Holliday junction resolvase presents a mixed chemical problem at this site: aromatic side chains lie among charged ones along a helical surface, next to a strand and loops with exposed backbone. A binder has to cover the nonpolar parts while compensating the polar groups for the water they lose. The binding effects and structures described here came from computational predictions, not from measurements.

Target sequence: MKLKIEIEGIPPSVNHAYRKRGNGYGMYMTATAREFKEYVHYLAVKAMRKAKWTRLPNDKSFYKMKVYFYFKNRRHPDPNNLLKILIDALEGVVFENDRNIDIETNSSITGENKTLVVFEK

Starting nanobody (VHH): EVQLVESGGGLVQAGGSLRLSCAASGFDFVPYKMGWYRQAPGKQRVVVASISMYGKTDYPDSVKGRFTISRDNAKNTVYLQMNSLKPEDTAVYYCAKMPPDYGDYSFHWGQGTQVTVSS

Predicted starting complex, target first:
Amino acid sequence: MKLKIEIEGIPPSVNHAYRKRGNGYGMYMTATAREFKEYVHYLAVKAMRKAKWTRLPNDKSFYKMKVYFYFKNRRHPDPNNLLKILIDALEGVVFENDRNIDIETNSSITGENKTLVVFEK
Amino acid sequence: EVQLVESGGGLVQAGGSLRLSCAASGFDFVPYKMGWYRQAPGKQRVVVASISMYGKTDYPDSVKGRFTISRDNAKNTVYLQMNSLKPEDTAVYYCAKMPPDYGDYSFHWGQGTQVTVSS
Repeated sequence: MKLKIEIEGIPPSVNHAYRKRGNGYGMYMTATAREFKEYVHYLAVKAMRKAKWTRLPNDKSFYKMKVYFYFKNRRHPDPNNLLKILIDALEGVVFENDRNIDIETNSSITGENKTLVVFEK
Repeated sequence: EVQLVESGGGLVQAGGSLRLSCAASGFDFVPYKMGWYRQAPGKQRVVVASISMYGKTDYPDSVKGRFTISRDNAKNTVYLQMNSLKPEDTAVYYCAKMPPDYGDYSFHWGQGTQVTVSS
């Protein structure tokens, strides 16, 4: 059984998604990252309803998450910096805890920024 | 195919009001941030209003308090209420589907509607 989530665009990098608080401790999510998380949340819920997908539990299993980054051109962000906000956006929605998620990433240059996320169980 | 069709432009006296509409089709409207942009002759296209999926709005100081963006997700429509219009508001106004892509600015635009404010 597969869940496919098609996302127009790519995530904001971790360096642009989170900032230190001015009072010395902790991090906050930027408005840009918050808007991306809302967008991904909407797409994930819609895809889950279509696939009749139930949220992956916090148990002893590992569930495969395949992430495909499609970049417009060679001036793309480092793919390693794109995963954090994407995982944060899906936690509590598609899966309970990222400790149960085994992630495989694939990247290519295709002429248009897109992100595809596939879960298998 | 994404389609955005603006309407409601026209000629109006300074101090007057207009309401622009943008009918959207060819995509799932709900999750996208939508905006109104304007372009005066010889100038760059600039944002005058944006509205998020959940209705959070943003305006530049030049129009804040005079312009109000709204959306009707059931009708796939975005509106711009423009009050207290000034001659400097004269421009072609474009509806935009604003990209969620944080590394790209591939906007989808309508054909625009002319707003002319005479003194």

Residues are numbered sequentially along each chain, not by an antibody scheme. At the start, the binder's CDR1 reached target E8, E35, Y39, Y42 and K46, CDR2 lay against target E38 and Y42, and CDR3 met target E8, P12, T32, F36 and K72. Each variant was compared with the template, meaning the best design so far, and every substitution was in the binder.

Predicted binding of the target after K97→N deteriorated sharply. Binder K97, in CDR3, had formed a salt bridge with target E8, and with asparagine the nanobody could not be placed reliably. A shorter, neutral amide probably lacked both the reach and the charge to pair with that glutamate. K97 was kept.

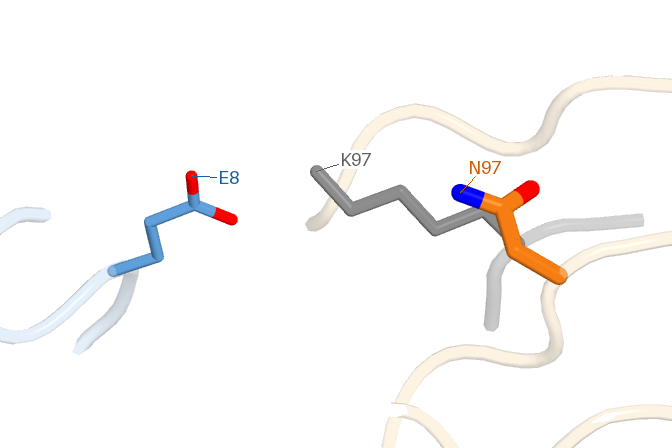
The K97→N substitution beside target E8, with the old side chain in gray, the new one in orange and the target residue in blue. Throughout, dashed lines are the polar contacts of just the one model drawn; a bond that most other predictions lack is treated as absent in the text.

The Y102→G variant showed greatly improved binding in the prediction and became the template. The CDR3 tyrosine had rested against target P12, T32 and F36, whereas glycine only grazed T32. Its neighbor, binder D101, gained a hydrogen bond to the backbone of target I10 and contact with F36, while binder K56 came near the like charge of target R34. The ring, despite its own contacts, may have kept the loop from settling into a better position.

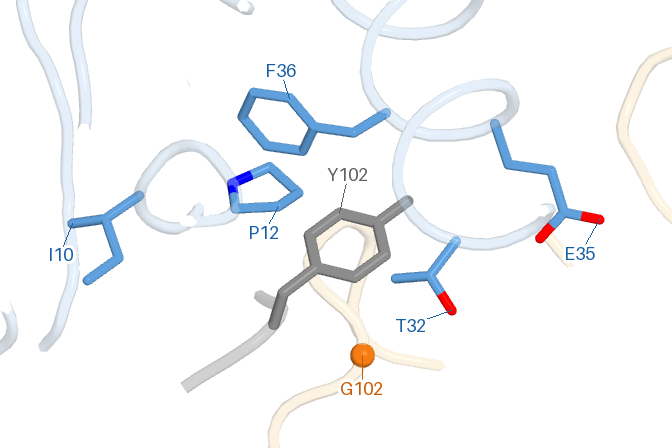
Y102→G, with target I10, P12, T32, E35 and F36.

With P31→I, the computed affinity fell steeply, and proline stayed. In CDR1 it had lain against target Y39 and Y42, but the variant had no dependable binding mode. Proline fits well against aromatic faces and restrains the backbone, and branched isoleucine may have disturbed either role.

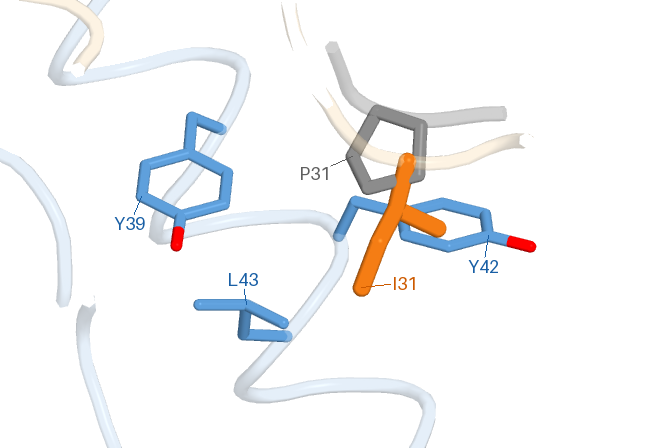
P31→I, with target Y39, Y42 and L43.

Modelled binding after D101→S deteriorated, leaving the template as it was. This CDR3 aspartate had touched target G9 and F36 and hydrogen-bonded to the I10 backbone. Serine kept only the F36 contact, plausibly because it was too short to reach that backbone.

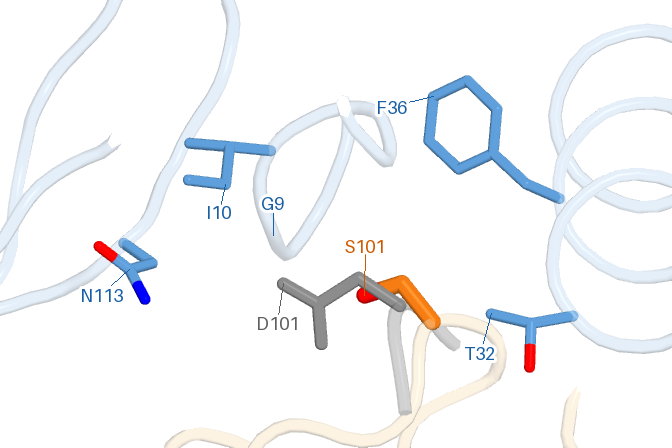
D101→S, with target G9, I10, T32, F36 and N113.

The P31→S variant showed much weaker predicted binding and was set aside. No trustworthy arrangement replaced the one in which proline met target Y39 and Y42. Since a small polar residue fared badly just as isoleucine had, excess bulk alone seemed an unlikely explanation, which pointed to the proline ring itself.

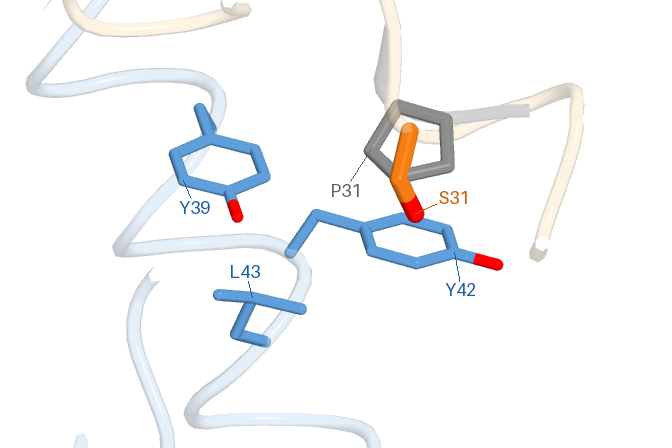
P31→S laid onto the template's pose, with target Y39, Y42 and L43.

With D28→L, expected affinity dropped a long way, so D28 remained. The CDR1 aspartate had leaned on target Y42, hydrogen-bonded to it and formed a salt bridge with target K46. The variant's placement was uncertain, but leucine, though similar in shape, can make neither polar interaction, which probably accounted for the loss.

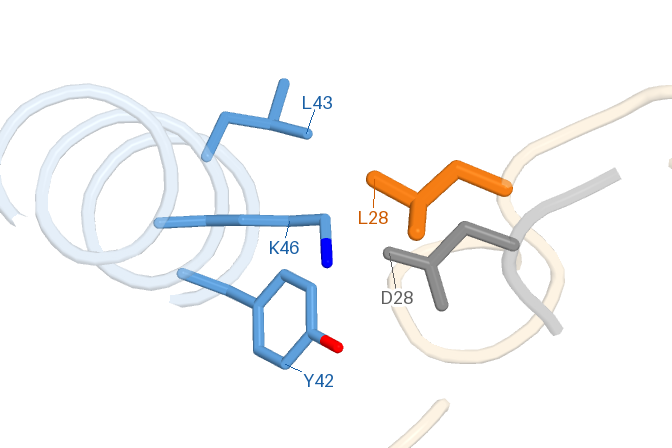
D28→L, with target Y42, L43 and K46.

Computed binding after V30→F worsened greatly, and the substitution was dropped. Valine in CDR1 had sat against target Y42, whereas phenylalanine gave no well-defined complex. Aromatic rings can stack, but there may have been no room for one here.

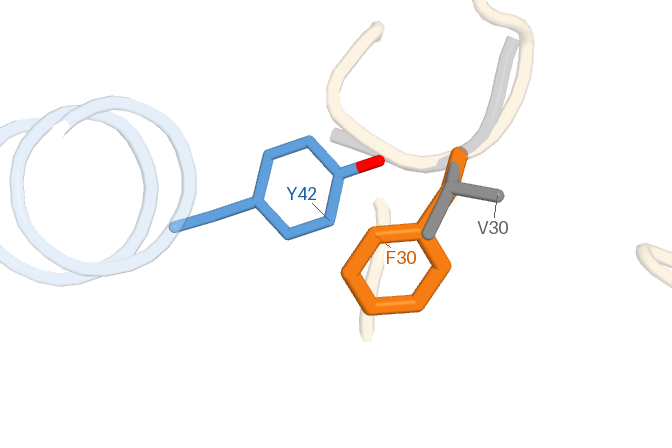
V30→F, with target Y42.

The D101→N variant showed reduced binding in the model and was not kept. Asparagine preserved the hydrogen bond to the target I10 backbone but lost contact with G9 and F36. Binder Y105 moved against target G9, and binder P100 parted from target E8. The hydrogen bond alone was apparently insufficient, suggesting a role for aspartate's charge or exact geometry.

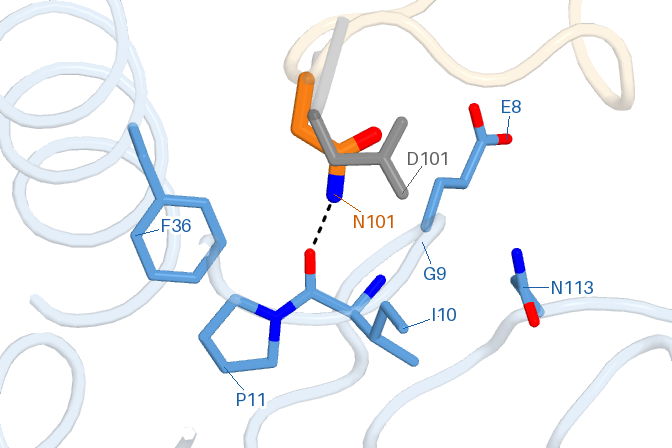
D101→N, with target E8, G9, I10, P11, F36 and N113.

With P100→A, predicted affinity fell sharply, and the template retained proline. This CDR3 residue had contacted target E8 and Y39, and alanine left the binder without a credible docked position. Opening the ring removes nonpolar surface and frees the backbone, and either could have been costly.

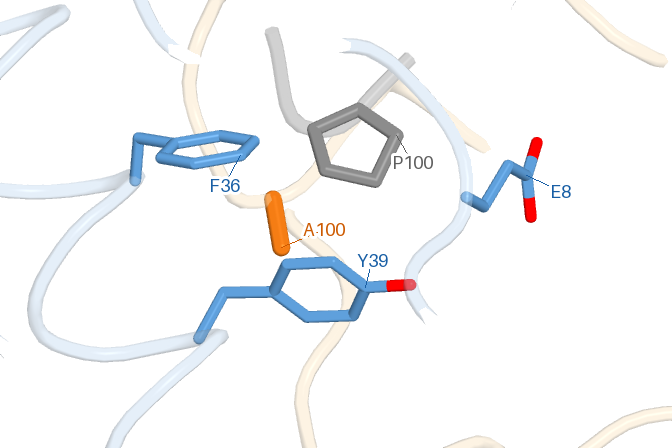
P100→A laid onto the template's pose, with target E8, F36 and Y39.

Modelled binding after V30→L deteriorated severely, so valine stayed. Its contact with target Y42 again gave way to an uncertain complex. Leucine and phenylalanine are both hydrophobic, so the position seemed to need valine's compact, β-branched shape as well as its nonpolar character.

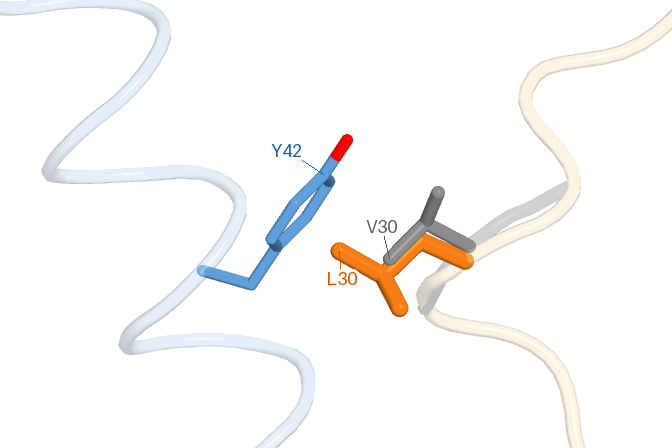
V30→L, with target Y42.

The D101→M variant showed far weaker computed binding and was discarded. Methionine still touched target G9 and F36 but lost the hydrogen bond to the I10 backbone. Binder Y32, M53 and P100 also lost contact with target Y39, E38 and E8, respectively, suggesting that a long nonpolar chain here unsettled the wider interface.

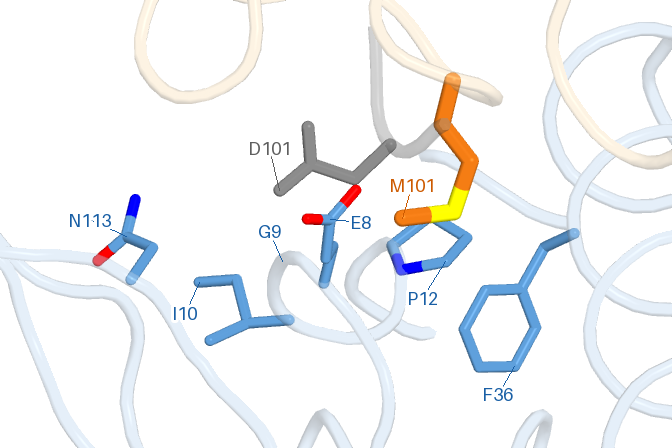
D101→M, with target E8, G9, I10, P12, F36 and N113.

With P31→D, expected affinity plunged, and proline was again retained. The model could not settle on a bound orientation. A carboxylate is costly to strip of water and was probably a poor replacement against target Y39 and Y42, although the losses with nonpolar, polar and charged residues alike most simply reflected the missing proline.

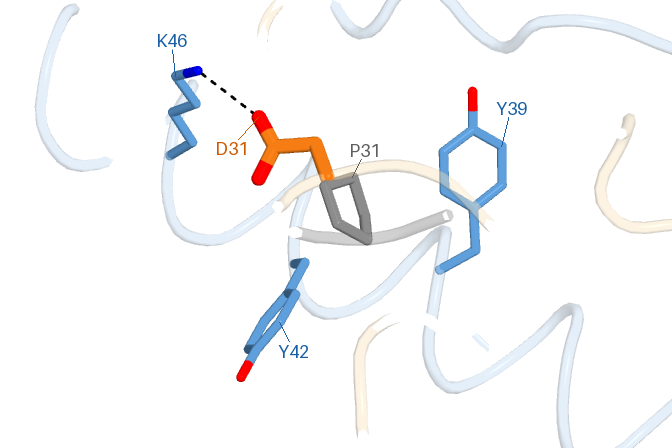
P31→D, with target Y39, Y42 and K46.

Predicted binding after Y105→T remained comparable, and the template did not change. The CDR3 tyrosine had contacted target K72 and N113, while threonine reached only K72. The ring's contact with N113 therefore appeared to contribute little.

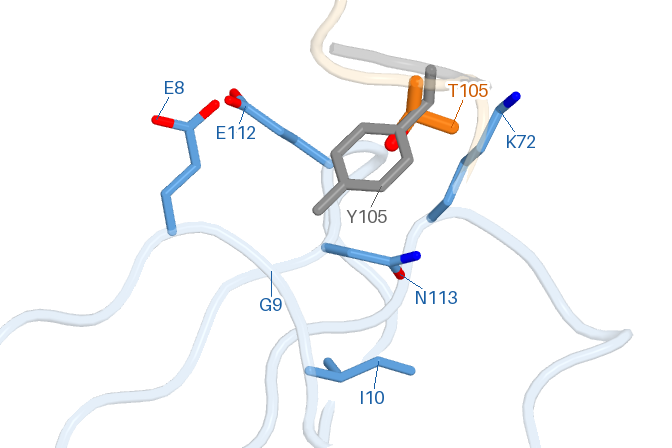
Y105→T, with target E8, G9, I10, K72, E112 and N113.

The K56→R variant showed improved modelled binding and became the template. In CDR2, lysine had merely placed a positive charge near target R34. Arginine lay against R34 and formed salt bridges with target E35 and E38, and binder S52 gained contact with that same E35. Its flat guanidinium group spreads the charge and can stack on another arginine, which may have suited this patch of mixed charges.

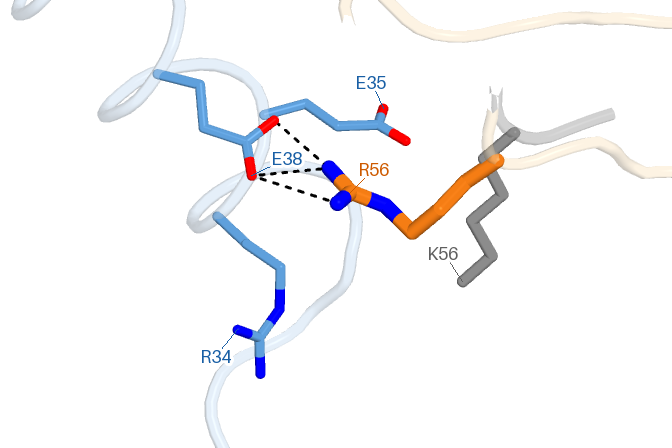
K56→R, with target R34, E35 and E38.

With P99→T, computed affinity rose, and the substitution was carried forward. This CDR3 proline had made no consistent contact, whereas threonine met target E8. Binder Y32 also closed against that glutamate, and binder D101 gained packing and a hydrogen bond with target N113. In exchange, binder P31 left target Y39, and binder S52 and R56 lost their respective contact and salt bridge with target E35. Releasing the proline's constraint may have let CDR3 seat better, outweighing those losses.

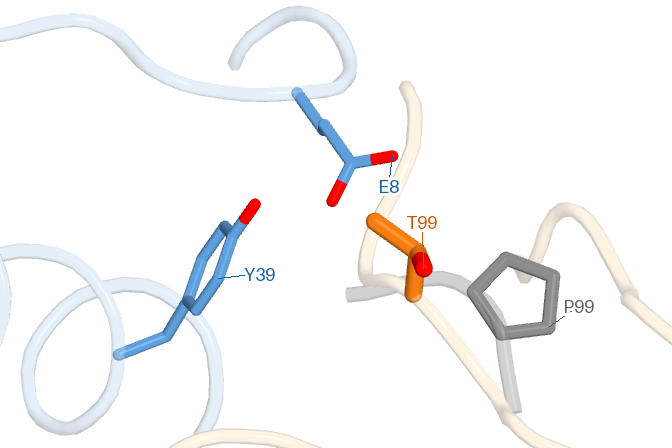
P99→T, with target E8 and Y39.

Expected binding after D28→Y deteriorated, so aspartate stayed. Tyrosine still touched and hydrogen-bonded to target Y42, and binder P100 gained contact with target F36, but the salt bridge with target K46 became simple packing. Together with the leucine result, this suggested that the negative charge mattered even when hydrogen bonding was preserved.

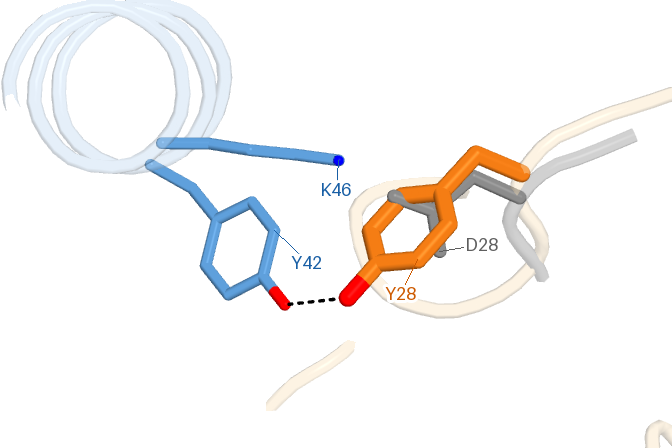
D28→Y, with target Y42 and K46.

The Y54→K variant showed essentially unchanged predicted binding and was not adopted. Both side chains at this CDR2 position rested against target E38, and lysine formed no salt bridge with it. Opposite charges need suitable geometry to pair, and proximity alone seemed to bring no benefit.

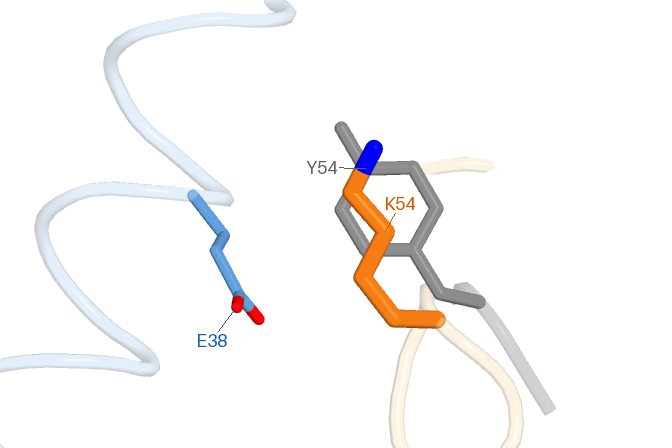
Y54→K, with target E38.

With D101→E, modelled affinity fell, and D101 was kept. Glutamate maintained the packing and hydrogen bond with target N113 but lost the G9 contact and the bond to the I10 backbone. Binder Y32 also stopped packing against target E8. The charge was the same, so the extra methylene probably carried the carboxylate out of register with the target loop.

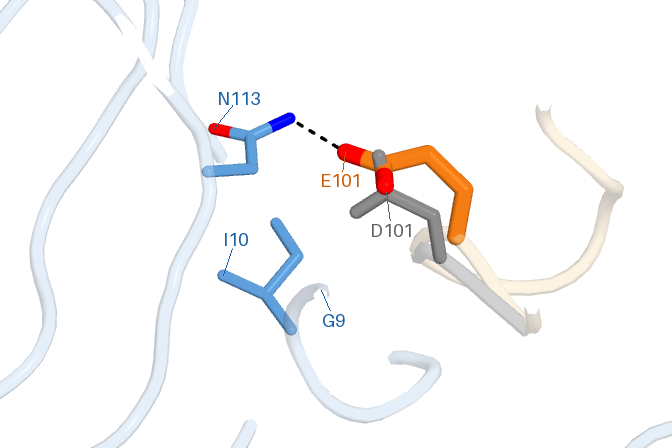
D101→E, with target G9, I10 and N113.

Computed binding after G102→L remained comparable, and glycine stayed. In this template, glycine made a main-chain hydrogen bond with the backbone of target I10. Leucine preserved it and added contacts with target I10 and P77, to no evident advantage. The position could thus hold a sizeable side chain, so the earlier gain more likely came from removing tyrosine than from any special need for glycine.

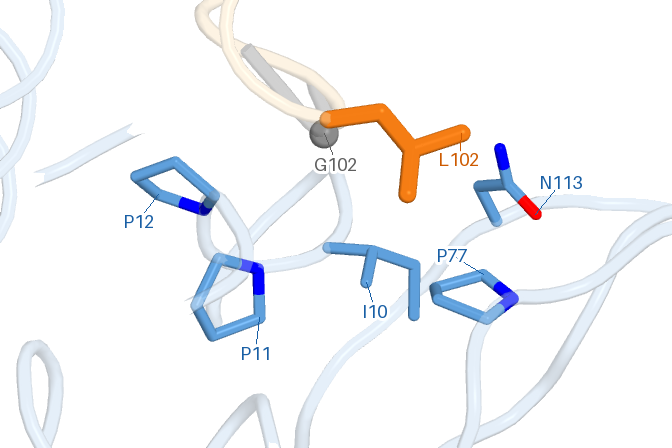
G102→L, with target I10, P11, P12, P77 and N113.

The best design overall was K56→R/P99→T/Y102→G, which had a confidently modelled interface and was predicted to bind far better than the starting nanobody.

Final sequence: EVQLVESGGGLVQAGGSLRLSCAASGFDFVPYKMGWYRQAPGKQRVVVASISMYGRTDYPDSVKGRFTISRDNAKNTVYLQMNSLKPEDTAVYYCAKMTPDGGDYSFHWGQGTQVTVSS

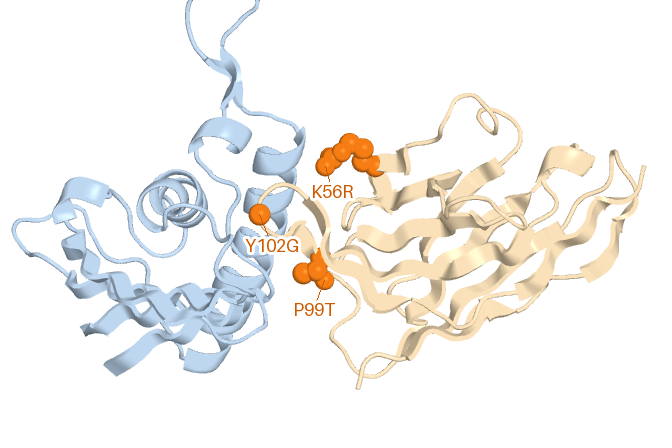
The whole final complex, with the target in pale blue, the binder in pale orange and the side chains that differ from the start as orange spheres.

Along the target's helical surface, the predictions favored a closely fitted CDR1: an aspartate at binder position 28 for target Y42 and K46, with compact V30 and cyclic P31 against the same tyrosine. In CDR2 they preferred arginine to lysine at position 56, beside target R34 and E38. Binder Y32, K33 and M53 also lay in the interface but were never varied.

Around target E8, G9, I10 and N113, the predictions favored a CDR3 with positive K97 for the salt bridge, threonine over proline at 99, and an aspartate at 101, whose length and charge no tested replacement combined. Binder P100 was favored against target Y39, and position 102 accepted glycine or leucine, each bonding through its backbone to target I10. Binder positions 54 and 105 tolerated the one substitution each received. The changes to avoid in the binder were neutralizing D28 or K97, enlarging V30, replacing P31, P100 or D101, and placing tyrosine at 102.